The target was a PadR N-terminal domain-containing transcription regulator: MAQQEALAADLLRGHTDTIVLGVLRGGDRYGFEIFKTIRDATGGAHEIKEATLYATYRRLEKDGLVEAYWGDETQGGRRKYYRITDAGRAVYRSNVATWVATRRVIDSLLNLTETSERGADR

The starting design was an 82-residue minibinder: SERAKLDKEMDRAFNIVAEFLDELEEMHENGPYISEEALEAKLKEFLAQAKGMTKPRAKGFVRDAVKLIRKMVLEENEELLQ

Computed backbone of the complex, before any changes:
């Protein structure tokens, strides 16, 4: 249980950037809205920690993959929105392609049929 | 609902942290070094904005983010002095 949870967290950490970029491909969103979208997409079964998302937003902005801007004031004050850049879209496509290729390799290796006739002489 | 109340407080918490970071970037534009005294005054100001929150998760997020930001600012100050 604890070992499986630690491994899952490591795998998800490697994909947090891609997940956030994916959400933003659908339109500009503010920070909590991105968090909620991801939470709802997993049915609440797994949530990315709030601090991890905040660190992700900062990293993506620093790397030029998203831009930030303040929206118009509302009754609750203004919100900071994030917009994916062309560089961010390119990184998203590359990361998804890499994941798909990696998934196919792993699936093949995990589904490899072990033959009991390995030692048969030919 | 309880989920709606939590979501409202989390939304505010995300906004508090975003504004805190924006003000810190403005302080850097006025000088590359942010004294520990000025940093602590800003931290206190933004922690006070969490006053009135009732959800432990939202309060915890603000507190944890402030601690992380303090660490990052102090590390950035050290890099500027090298």

The site combined the target's aromatic F32, F35, Y54, Y57 and W70 with charged residues, including R39, E47, E50, R58, R79 and K80. The binder met it with helices 1 and 3. All structures and binding effects here came from computation, not measurement. Each round altered the best design so far, called the reference, and substitutions were carried forward only when a variant outranked it.

## Round 1

The substitutions were D to Q at positions 7 and 11 and I to M at position 69. Both helix 1 aspartates lay against target F32, forming salt bridges to target R39 and R79, respectively; I69 had no steady contact. Checked in silico, this looked like a large downgrade. No reliable complex emerged, perhaps because neutral glutamine cannot form salt bridges.

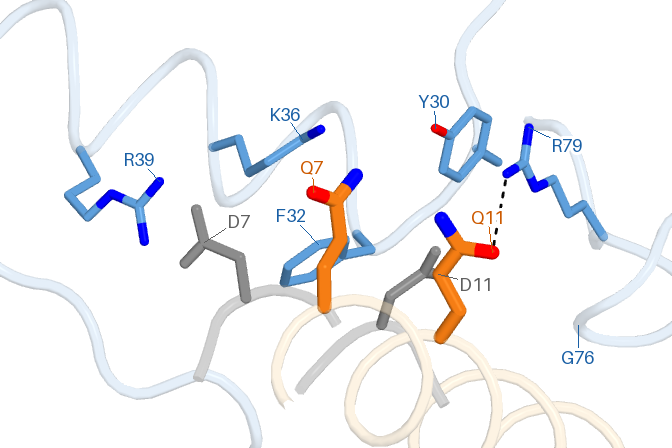
D to Q at positions 7 and 11 (old side chains gray, new orange), with target F32, R39 and R79 (blue). Each close-up shows one of several predicted models, with close polar atoms joined by dashes; some don't hold up in repeat predictions, and the text doesn't count them.

## Round 2

This round combined D to Y at position 7, D to E at position 22 and R to Q at position 57. Binder D7 had paired with target R39, D22 had touched target W70, and R57, on helix 3, had bridged target E47 and E50. With these substitutions, the binder was predicted to bind far more loosely. Its placement was uncertain, and lost charge pairs were a plausible cause.

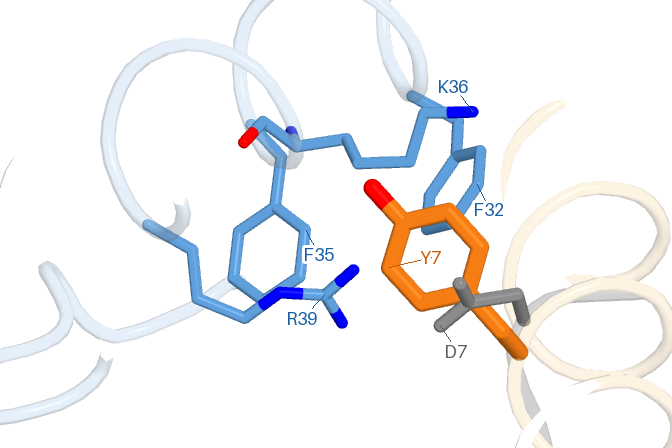
D to Y at position 7, overlaid on the reference pose near target F32 and R39.

## Round 3

R to Y at position 3 accompanied F to R at position 61. Binder R3 had paired with target D40, while F61 rested on target E50 and A51. This binder was a far weaker predicted hit than the reference. Without a dependable model, neither substitution could be singled out.

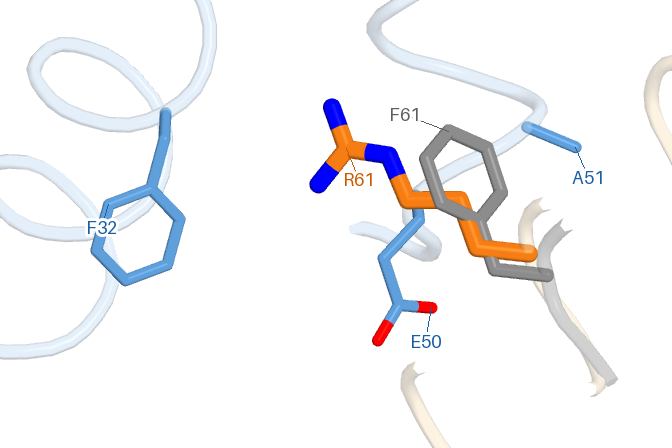
F to R at position 61, overlaid on the reference pose near target E50 and A51.

## Round 4

Helix 1 received R to D at position 3, M to I at position 10 and D to R at position 22. Their target partners had been D40 for R3, F32 and E50 for M10, and W70 for D22. The expected effect on affinity was strongly detrimental. Contacts could not be assigned; either charge reversal, or isoleucine's branching near the backbone, might have contributed.

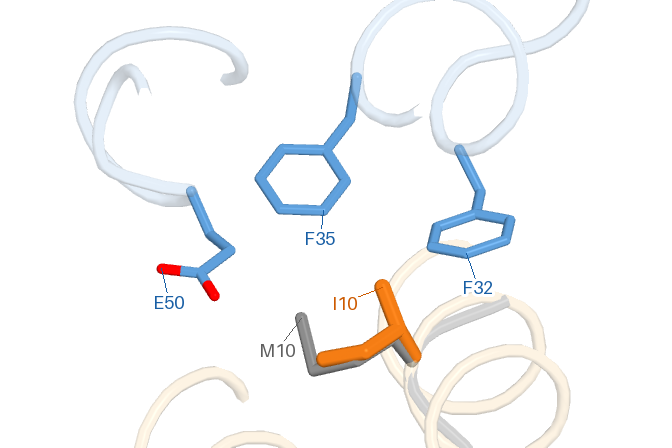
M to I at position 10, overlaid on the reference pose near target F32, F35 and E50.

## Round 5

The substitutions were D to R at position 11, E to D at position 19 and F to L at position 61. On the target, the old residues had touched F32 and R79, W70, and E50 and A51, respectively. In silico, this appeared a severe downgrade. The binding geometry was unresolved, though the new arginine may have repelled target R79.

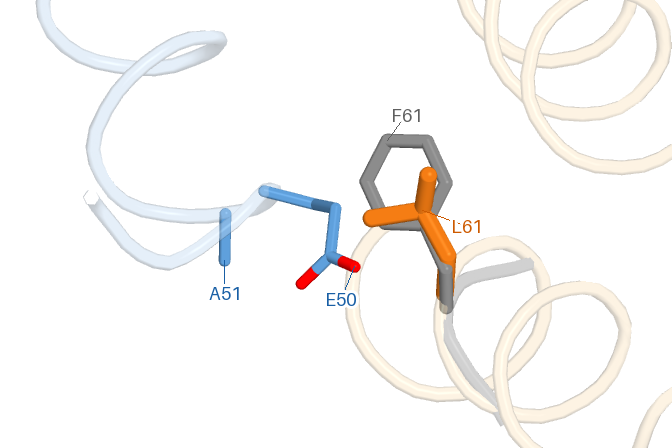
F to L at position 61, overlaid on the reference pose near target E50 and A51.

## Round 6

R to W at position 3 joined F to K at position 14 and E to Q at position 76. Binder F14 had nestled among target G31, F32, F35, E50 and Y57, while R3 and E76 paired with target D40 and R58. Once altered, the binder was expected to hold far more loosely. It found no convincing placement, possibly because burying lysine among aromatic rings is costly.

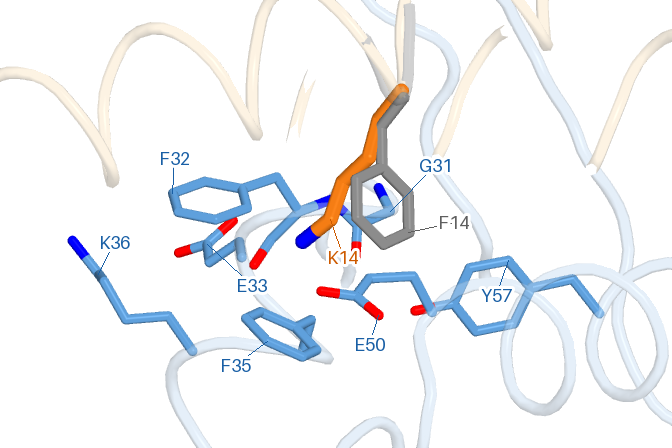
F to K at position 14, overlaid on the reference pose near target F32, F35 and Y57.

## Round 7

This variant carried D to S at position 11, E to K at position 25 and R to E at position 57. Binder D11 had bridged to target R79, and R57 to target E47 and E50; E25 lacked a steady partner. The predicted hit was much weaker than the reference. Its contacts were uncertain, but losing those bridges probably mattered.

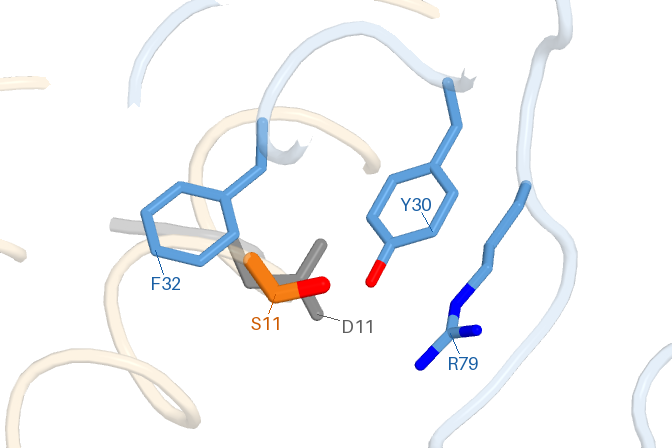
D to S at position 11, with target Y30, F32 and R79.

## Round 8

D to E at position 22 lengthened an acidic side chain lying against target W70. No appreciable effect on affinity was expected, and the reference stood. Glutamate still touched W70, although binder F14 lost target Y57 and binder A18 lost target W70. This suggested that the other substitutions drove the decline in round 2.

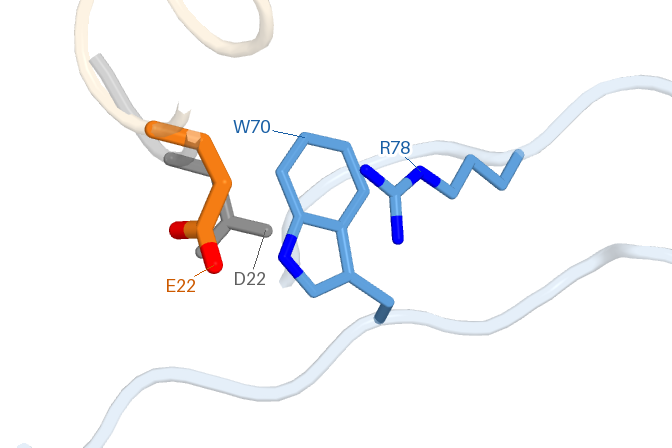
D to E at position 22, with target W70 and R78.

## Round 9

D to L at position 7 replaced the aspartate touching target F32 and R39. Checked computationally, it looked like a downgrade. The complex could not be modelled reliably. Leucine might suit an aromatic neighbor, but apparently could not compensate for the salt bridge.

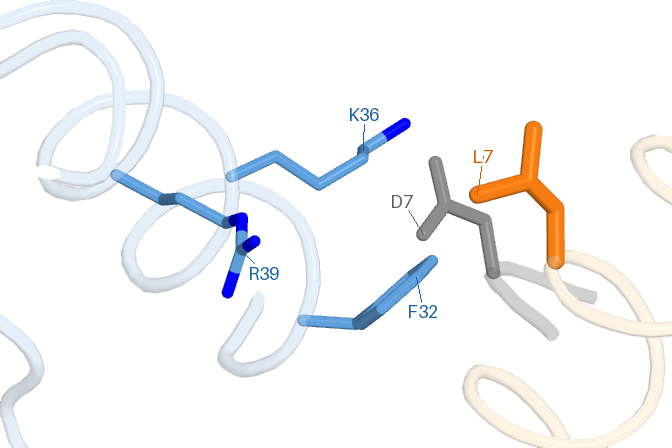
D to L at position 7, with target F32, K36 and R39.

## Round 10

D to I at position 7, D to N at position 11 and E to R at position 76 removed the acidic partners of target R39, R79 and R58. So changed, the binder was predicted to bind much more loosely. No trustworthy arrangement emerged, consistent with a need to complement those arginines.

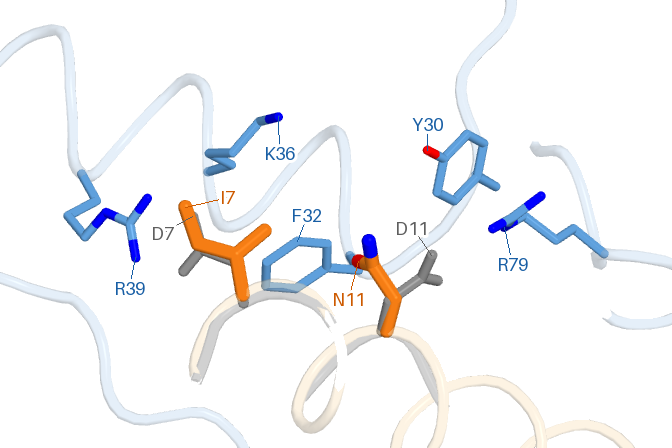
D to I at position 7 and D to N at position 11, overlaid on the reference pose near target F32, R39 and R79.

## Round 11

D to I at position 22, beside target W70, came with R to E at position 57, the partner of target E47 and E50. This binder was a weaker computed hit than the reference. Its position was uncertain; repulsion between glutamates was one possible explanation.

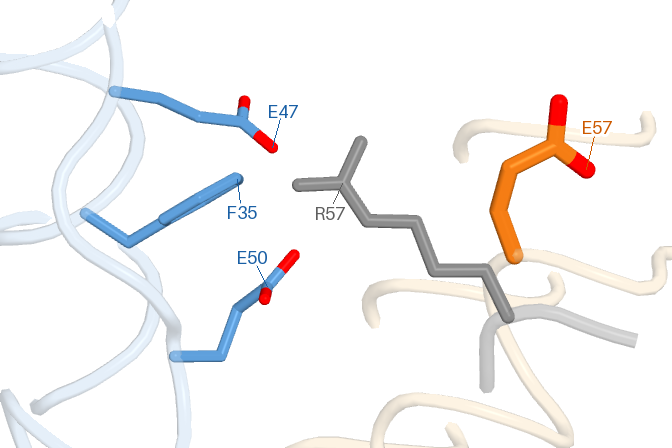
R to E at position 57, with target E47 and E50.

## Round 12

D to S at position 11, now alone, shortened the residue touching target F32 and R79. The predicted effect on affinity was detrimental. No dependable contacts emerged, but serine lacks the charge to pair with R79. The steeper decline in round 7 suggested that its other substitutions had added harm.

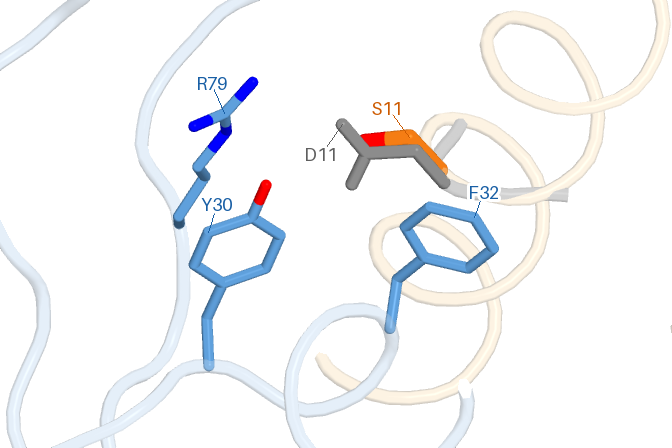
D to S at position 11, beside target Y30, F32 and R79.

## Round 13

F to Q at position 14 removed the ring seated among target F32, F35 and Y57. In silico, this looked like a major downgrade. The binder had no clear placement, suggesting that the ring was an anchor that a polar amide could not replace.

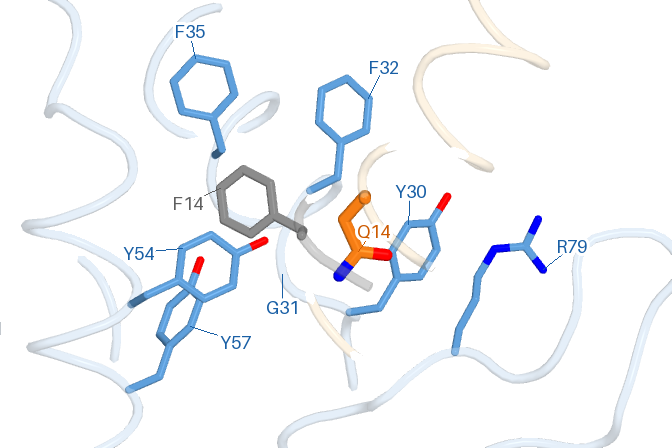
F to Q at position 14, with target F32, F35 and Y57.

## Round 14

D to L at position 7 and R to D at position 57 changed the partners of target R39 and of target E47 and E50. With both in place, modelled binding was far looser. The geometry was unresolved, but the decline exceeded that of round 9, implicating an acid facing the target's glutamates.

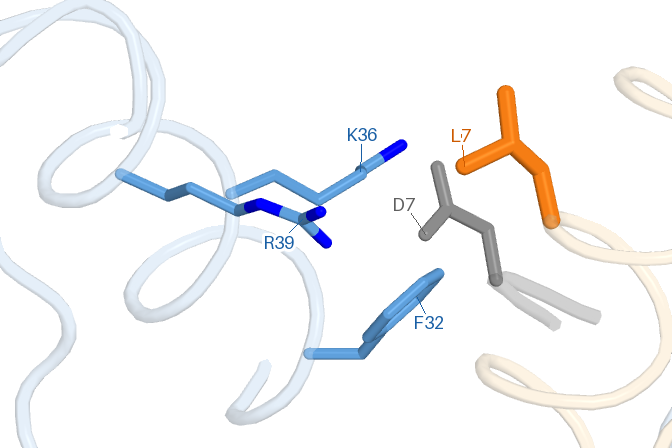
D to L at position 7, beside target F32, K36 and R39.

## Round 15

E to W at position 25 enlarged a helix 1 residue without steady target contact. The variant was a weaker predicted hit than the reference. Tryptophan lay against target R58 and K62, and binder D22 gained polar bonds to target W70 and K80, while binder R3 lost its bridge to target D40. These contacts did not readily explain the decline.

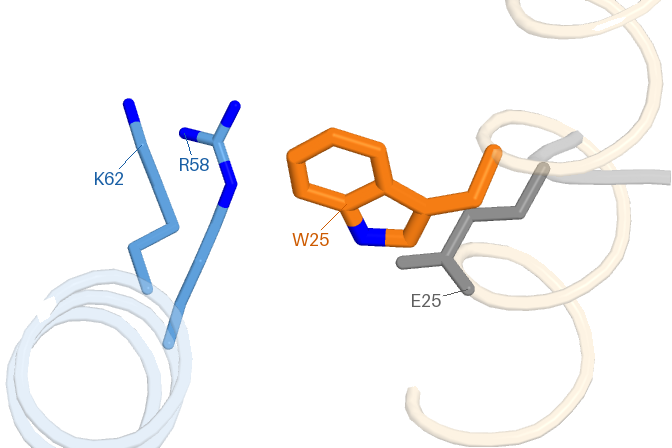
E to W at position 25, with target R58 and K62.

## Round 16

M to L at position 10 altered a residue resting on target F32 and E50. The expected effect on affinity was beneficial, and the variant became the reference. Leucine kept those contacts and added target F35, probably because its branched tip fitted the aromatic patch more snugly.

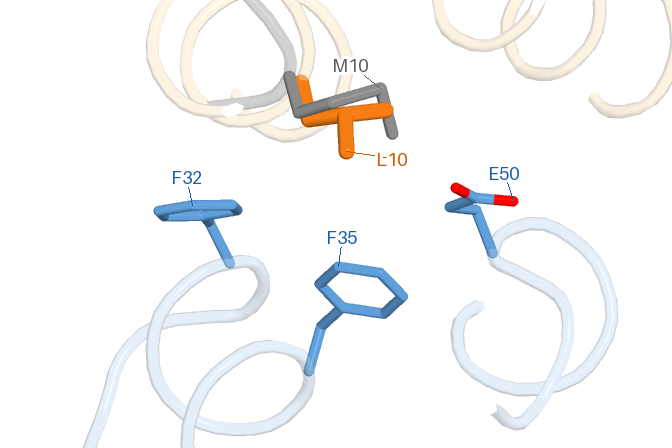
M to L at position 10, with target F32, F35 and E50.

## Round 17

D to V at position 11 replaced the new reference's partner for target F32 and R79. The computed result was a large downgrade. No reliable complex formed in the model. Like every replacement tried here, valine removed the negative charge, and it is also a poor helix former.

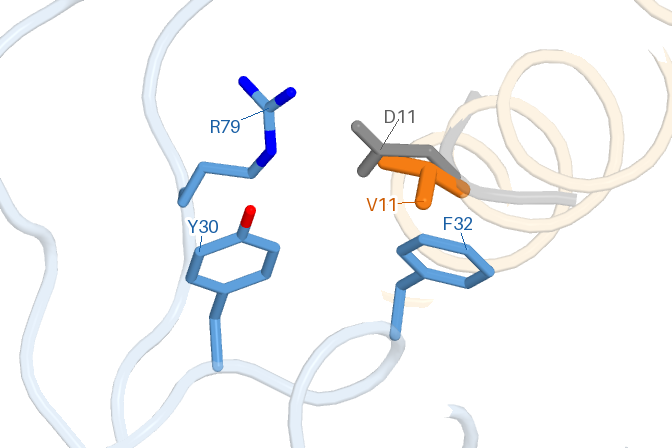
D to V at position 11, overlaid on the reference pose near target F32 and R79.

## Round 18

L to V at position 21 accompanied E to D at position 25. Binder L21 had touched target Y54, and in this reference E25 sat near the like-charged target E61. With both substitutions, the binder was predicted to bind far more tightly, and it became the reference.

Valine touched target Y54 and R58, and aspartate formed a salt bridge with R58. Binder D22 gained a bridge to target K80, while binder D64 and L68 reached target A51 and Y54, respectively; binder F61 lost contact with Y54. The shorter side chains may have allowed closer seating and better charge pairing, although neither was tested alone.

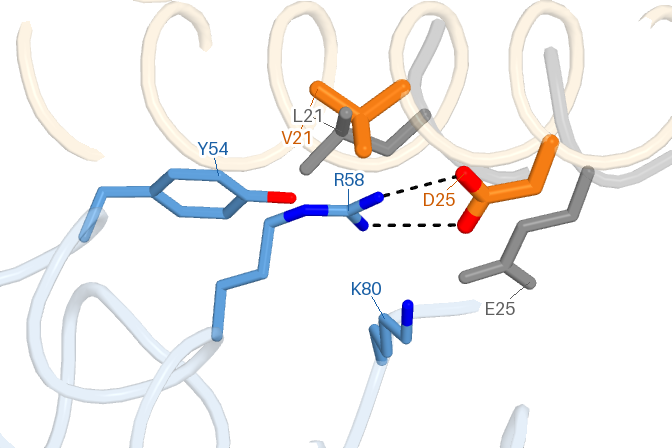
L to V at position 21 and E to D at position 25, with target Y54, R58 and K80.

## Round 19

E to Y at position 19 joined Q to K at position 49 and L to R at position 74. Binder E19 had touched target W70 and paired with target R78; the others, on helices 2 and 3, had no steady contacts. This binder was a stronger predicted hit and replaced the reference.

Tyrosine only grazed W70, and binder K49 and R74 found no steady target partners. Binder N15 gained a hydrogen bond to the target's R78 backbone, while binder E76 lost bridges to target R58 and K62. The contacts left the improvement unexplained, and no single substitution could be credited.

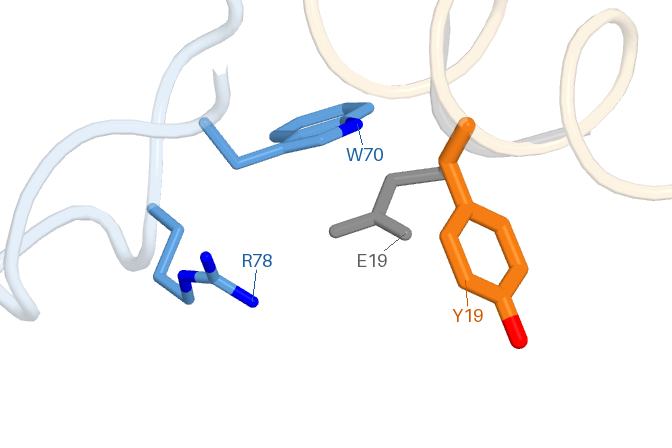
E to Y at position 19, with target W70 and R78.

## The resulting design

The best design carried the substitutions of rounds 16, 18 and 19 and ranked far above the start, with a confidently predicted interface: SERAKLDKELDRAFNIVAYFVDELDEMHENGPYISEEALEAKLKEFLAKAKGMTKPRAKGFVRDAVKLIRKMVREENEELLQ

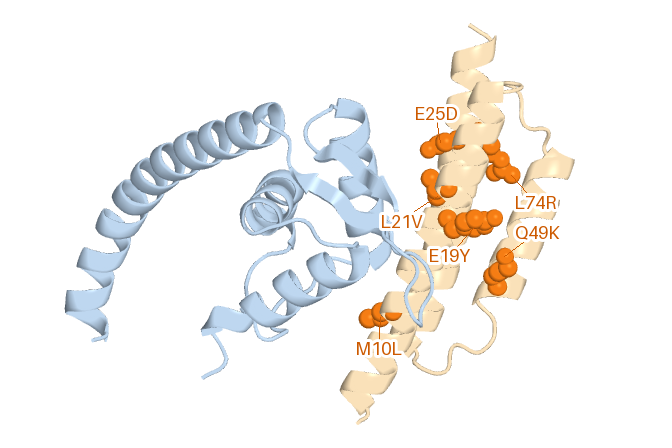
The final complex, with the target pale blue, the binder pale orange and side chains differing from the start as orange spheres.

The predictions favored a hydrophobic center on binder helix 1: an aromatic ring at position 14 and leucine at position 10, both against target F32 and F35. Around it they favored complementary charges, with aspartates at positions 7 and 11 facing target R39 and R79, and arginine at position 57 facing target E47 and E50. Compact V21 and D25 were favored as a pair near target Y54 and R58, while position 22 tolerated either acid beside target W70. Binder F61, L68 and M72 supplied further packing from helix 3.

The changes to avoid, by these predictions, were a polar residue at position 14, loss of the acid at position 7 or 11, an acid at position 57, and bulky tryptophan at position 25.